The target is MliC from Rhodobacterales, a membrane-bound inhibitor of c-type lysozyme. The site of interest lies across a set of its β-strands and the neighbouring loops, and offers a mixture of hydrophobic and polar side chains.

Target sequence: MKKIALLLAFLPAAAFAEERVFECDAPDAEHPEMAAKLVKYDGQQKGHITIGDIDKDVDVFPGLDTLTYLYIGDGYTLHYNVHPEKGTFDYSASGSKSGWGKGACREITGQ

The starting design is a largely helical minibinder of 85 residues: DEFPPFGSAEDMLRAYVKLLVKALKKVKKKDYPDFIRAFFIQVKYWELEGAFDLLVKIIEDHYKNGDISKETREIMLKQLREVLQ

All the structures and effects on binding described here are predictions, not measurements, and they may be mistaken.

The starting binder meets the target with an N-terminal loop and two helices. From the loop, F3 and F6 reach the region of target Q45, F61 and P62. Helix 1 lays M12, Y16, L19 and A23 along a hydrophobic patch formed by target F61, L70 and I72, while helix 2 contributes F35, F39, Q42, Y45 and W46. Each design below mutates the running best and is compared with it.

The first design carries E2Y, which leaves predicted binding about the same. Position 2 is in the binder's N-terminal loop, and neither glutamate nor tyrosine holds a lasting contact with the target there. Nearby, binder F3 loses its contact with target P62 at no apparent cost. The starting design remains the running best.

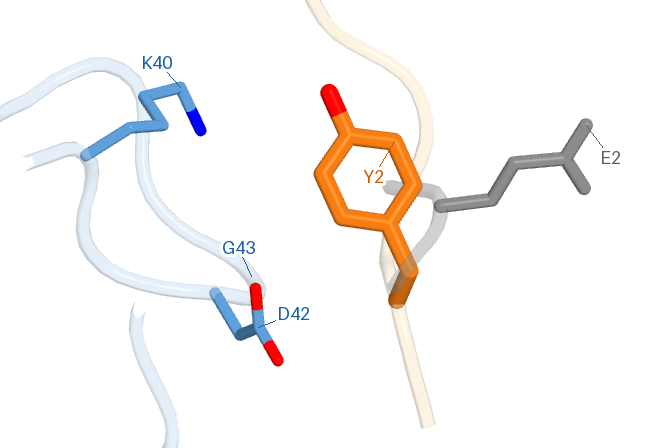
E2Y is shown with the old side chain in gray, the new one in orange, and target K40, D42 and G43 in blue. The close-ups each come from a single predicted structure, whose polar contacts are dashed; only those that persist from model to model count as bonds in the text.

W46S, in helix 2, is predicted to diminish binding sharply. The tryptophan rests against target F61 and T68 and hydrogen-bonds to T68, whereas the serine variant cannot be placed reliably on the target at all. An indole combines a broad nonpolar face with a hydrogen-bond donor, and serine is probably much too short to stand in for it. W46 stays.

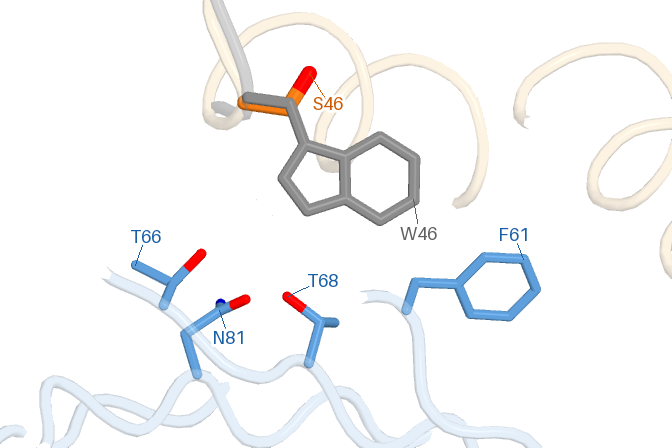
The W46S variant is laid onto the earlier design's pose, beside target F61, T66, T68 and N81.

With F6I, the modelled interaction is essentially unchanged. The loop phenylalanine lies against target Q45 and F61, and isoleucine meets target P62 instead. One modest contact seems to substitute for another, and the mutation is not kept.

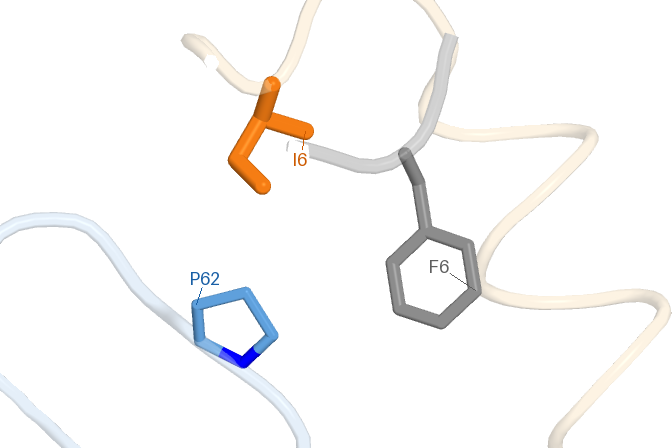
F6I is shown near target P62, with the old binder laid onto the new pose.

P5E, one position earlier in the loop, is predicted to boost binding greatly. Proline only grazes target Q45. Glutamate forms a salt bridge with target K40, and its backbone hydrogen-bonds to target Q45. Notice that replacing a proline changes two things: it brings a new side chain, and it frees the backbone and restores its amide hydrogen. Both may help the loop settle against the target. This design becomes the running best.

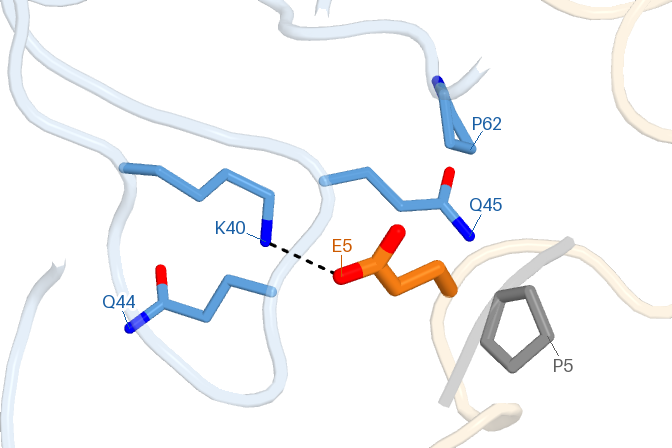
P5E appears with target K40, Q44, Q45 and P62, the old binder being laid onto the new pose.

The next design combines D1Q, P4G and Y45K, and it is a better predicted binder. Position 1 has no persistent partner before or after. At position 4, proline's backbone hydrogen bond to target Q45 gives way to a faint contact between glycine and target P62. In helix 2, Y45 lies against target N81, H83 and D90, hydrogen-bonding to the last two, and lysine replaces all this with a salt bridge to D90.

Elsewhere, binder E5 gains a hydrogen bond to the backbone of target G43, and binder L19 reaches target I72. The new charge pair and a more pliable loop are both plausible causes, but the mutations arrive together, so neither can be singled out. All three are carried forward.

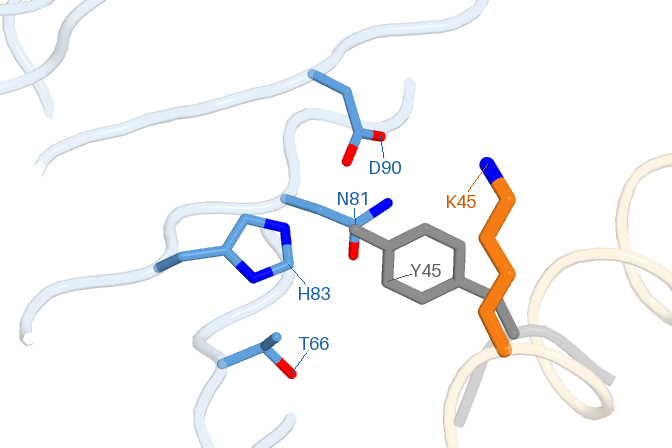
Y45K is shown among target T66, N81, H83 and D90.

F6Y is expected neither to help nor to hurt. Either ring sits against target Q45, F61 and P62, and the added hydroxyl picks up no hydrogen bond to the target. Binder E5 loses some packing against target Q45, and the running best keeps F6.

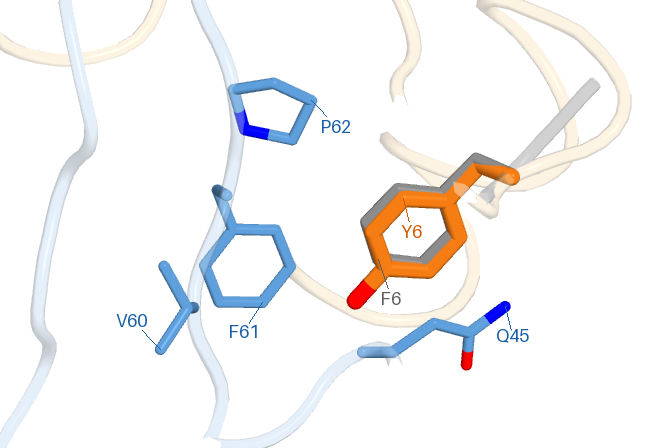
F6Y is drawn beside target Q45, V60, F61 and P62.

With E5K, the modelled interaction gets weaker. In the running best, E5 makes the salt bridge to target K40, hydrogen-bonds to the backbone of target G43, and uses its own backbone to bond to target Q45, all while lying along the target's G43–Q45 loop. Lysine still touches G43 and Q45 but makes none of those polar links. The likely problem is the charge reversal, which puts a positive group near the target's own lysine. Since lysine also has a backbone amide hydrogen, simply avoiding proline does not appear sufficient. E5 is retained.

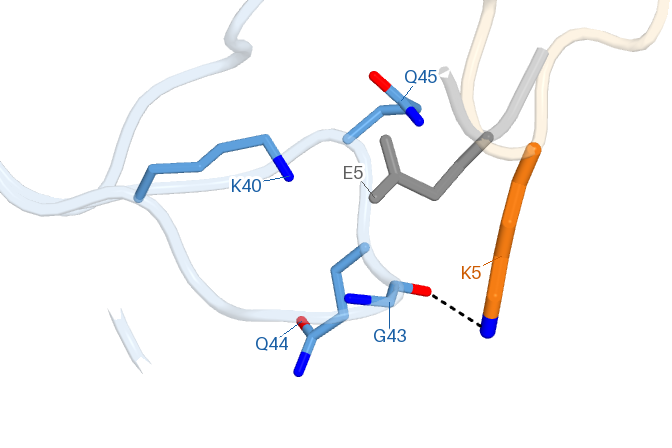
E5K is shown with target K40, G43, Q44 and Q45.

Together, F3L, T72V and I75M make no real difference to predicted binding. Leucine at loop position 3 skims target P62 just as phenylalanine does. Binder positions 72 and 75 lie in helix 4 and form no stable contact with the target in either version. None of the three is adopted.

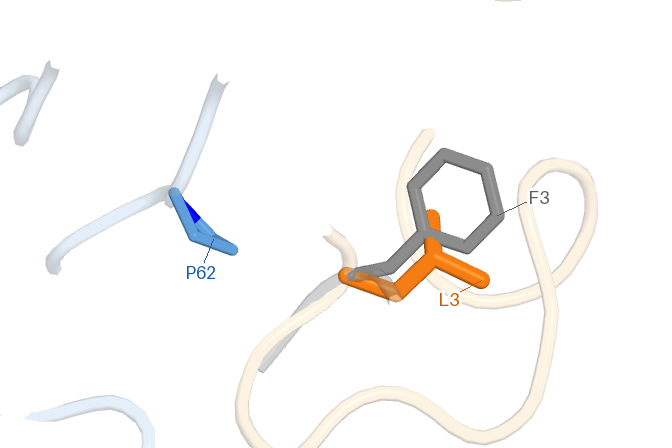
F3L is shown next to target P62.

F3N gives an equally good predicted binder. Asparagine also makes only glancing contact with target P62, while binder E5 loses its packing against target Q45. When aromatic, aliphatic and polar residues all fare alike, the side chain probably contributes little. The running best is unchanged.

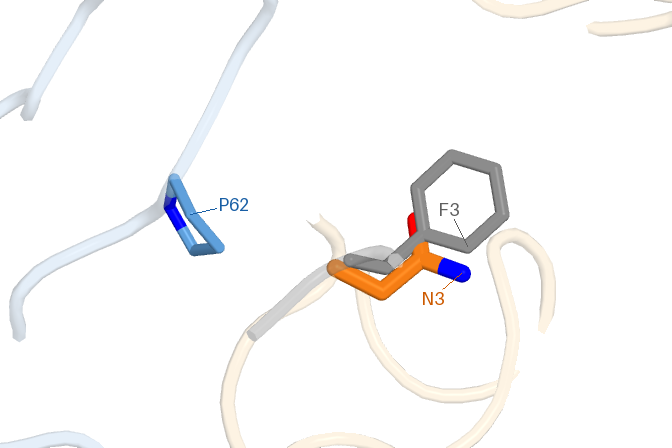
F3N is drawn with target P62.

F35V, in helix 2, is expected to help. Phenylalanine leans on target Y76 and T77, whereas the smaller valine meets target S94. Contacts also appear at other binder positions: K22 lies against target I72, K26 forms a backbone-to-backbone hydrogen bond with target G75, and D31 reaches target G95. A reasonable inference is that the bulky ring holds this end of the binder away, and that trimming it lets the neighbours close in. A residue can make contacts of its own and still stand in the way of others. This design is the new running best.

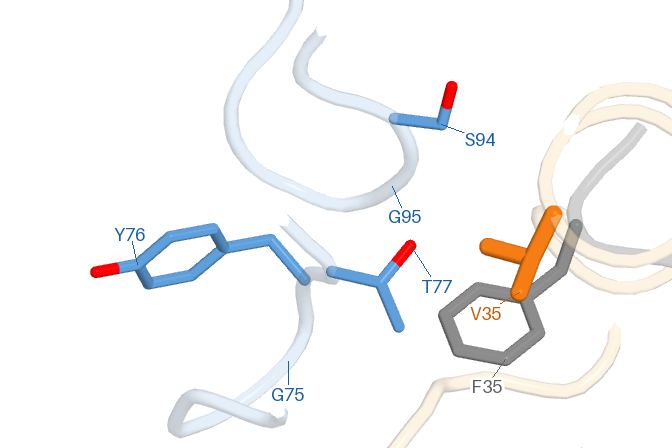
F35V is shown with target G75, Y76, T77, S94 and G95.

A design with E2N, V27I and D34N leaves the modelled interaction about as strong as before. In the loop after helix 1, isoleucine keeps valine's contact with target G75 and extends to target Y76. The other two positions remain marginal: N2 brushes target P62, G63 and L64 where glutamate brushes only P62, and residue 34 in helix 2 just reaches target S94 either way. Binder E5 loses contact with target Q44. These mutations are left behind.

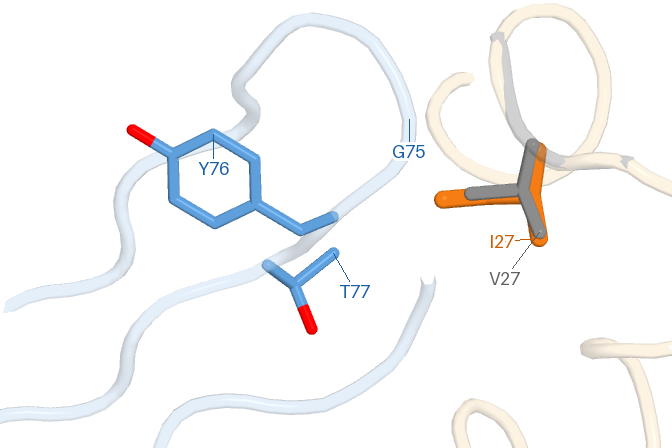
V27I appears alongside target G75, Y76 and T77.

Combining F3V, K26Q and F39W is also predicted to be neutral. Position 3 still only grazes target P62. In helix 1, Q26 adds contact with target I72 and preserves the bond to target G75, as is reasonable for a bond between backbones. In helix 2, W39 covers the same target L70, T77 and H79 as phenylalanine and adds a hydrogen bond to T77. Binder E2 gains contact with target G63, but binder L19 loses target I72. Gains and losses may cancel here, and the running best stands.

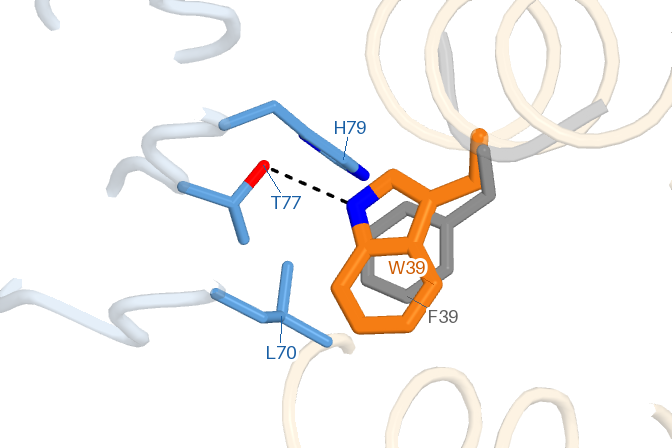
F39W is shown against target L70, T77 and H79.

F6R has little effect on predicted binding. Arginine gives up the ring's contacts with target Q45, F61 and P62, keeping just a light touch on Q45. Binder E5 also loses its packing against target G43 and Q44 and its backbone hydrogen bond to target Q45. The contacts do not explain why these losses are tolerated. F6 stays.

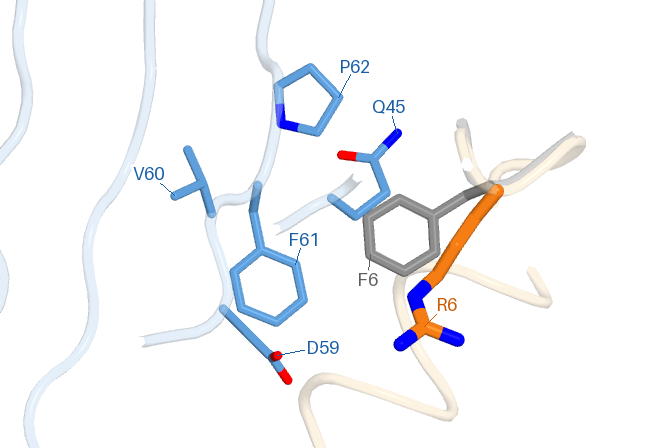
F6R is drawn with target Q45, D59, V60, F61 and P62.

A15V, in helix 1, yields neither a better nor a poorer predicted binder. Alanine scarcely reaches target F61, and valine makes fuller contact with it. That ring is already attended by several binder side chains, so one more may add little. The mutation is not kept.

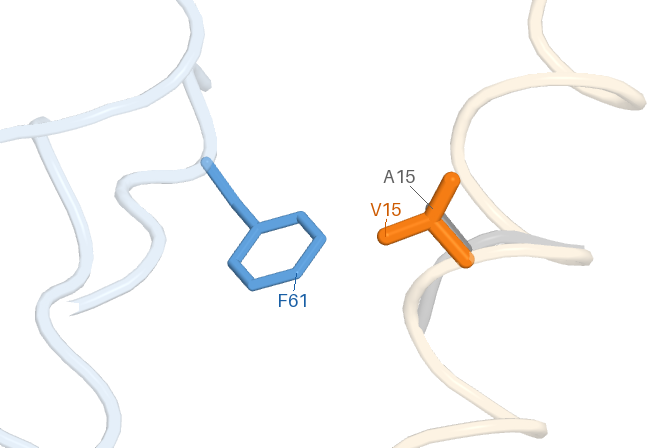
A15V is shown beside target F61.

With A15S, the modelled interaction again holds steady. Serine, like alanine, sits at the limit of contact with target F61. Tolerance of both a small polar residue and a larger nonpolar one suggests that position 15 is at the rim of the hydrophobic patch. Alanine remains.

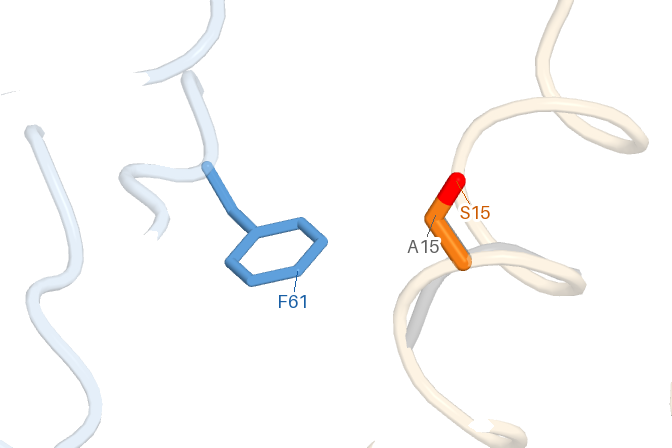
A15S is drawn next to target F61.

A38H, in helix 2, is expected to leave binding much as it is. Alanine lightly touches target H79 and S94, while histidine settles against S94. Binder D34 and V35 gain backbone hydrogen bonds to that same serine, and binder E5 loses contact with target Q44. New hydrogen bonds often just replace bonds to water, which may be why they bring no clear benefit. The running best keeps A38.

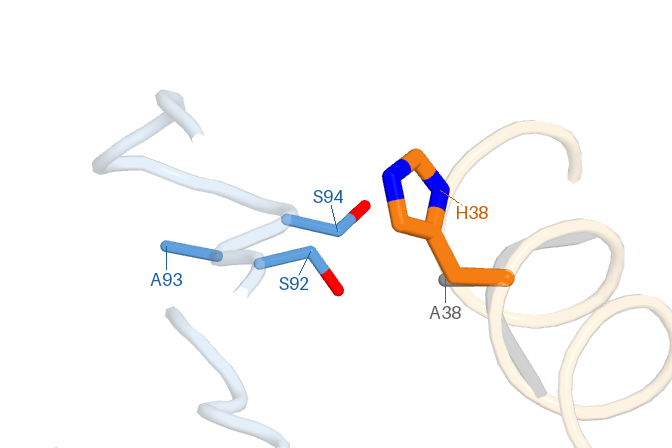
A38H is shown with target S92, A93 and S94.

Q1Y is a comparable predicted binder too. Glutamine has no regular partner on the target, whereas tyrosine lies against target G63 and L64. Chain ends tend to be mobile, and the cost of pinning one down may offset the added contact. The mutation is not carried forward.

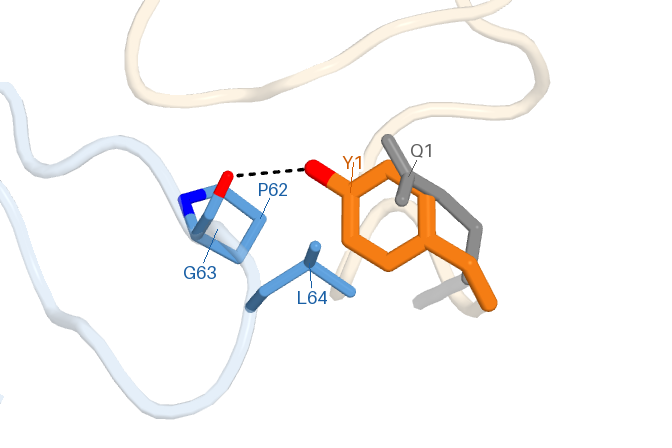
Q1Y appears near target P62, G63 and L64.

F6L is predicted neither to boost nor to diminish binding. Leucine keeps no consistent contact in place of the ring's contacts with target Q45, F61 and P62, and binder E5 loses both its contact with target Q44 and its backbone bond to target Q45. As isoleucine, tyrosine and arginine are also tolerated, position 6 seems to matter less than its contacts suggest. The running best does not change.

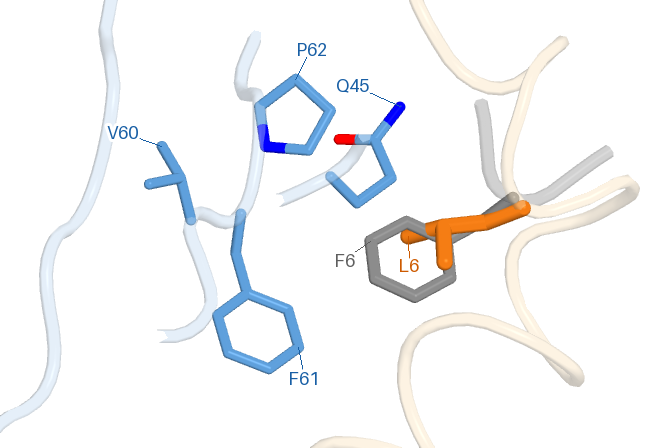
F6L is shown with target Q45, V60, F61 and P62.

The best design overall carries D1Q, P4G, P5E, F35V and Y45K. It is a far better predicted binder than the start, and its interface is modelled with confidence.

Its sequence is: QEFGEFGSAEDMLRAYVKLLVKALKKVKKKDYPDVIRAFFIQVKKWELEGAFDLLVKIIEDHYKNGDISKETREIMLKQLREVLQ

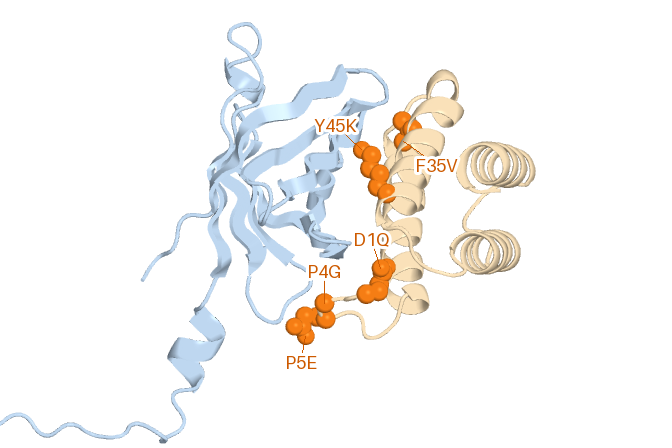
The whole final complex is shown with the target in pale blue, the binder in pale orange, and the side chains that differ from the start as orange spheres.

For this target, the predictions favor a hydrophobic core bordered by well-matched polar groups. Binder M12, Y16, L19, A23, F39 and W46 cover the patch around target F61, L70 and I72. Hydrogen bonds run from binder Y16 to target H79, from binder Q42 to target T68 and N81, and from binder W46 to target T68. The case for a large aromatic side chain is strongest at position 46. Position 39 appears to accept phenylalanine or tryptophan, and the roles of the other core residues rest on their modelled contacts alone.

Around that core, the predictions favor glutamate at binder position 5, beside the target's G43–Q45 loop, although its salt bridge to target K40 is seen in earlier designs and is not among the final contacts. They prefer a compact residue such as valine at position 35, which seems to let the binder approach target G75 and G95. Lysine at position 45 suits target D90, with the caveat that it is tested only alongside two other mutations. The things to avoid are a tiny side chain at 46, proline or a positive charge at 5, and a bulky ring at 35. Binder positions 1, 2, 3, 6, 15 and 38 tolerate the substitutions tried, and extra contacts there bring no clear gain in predicted binding.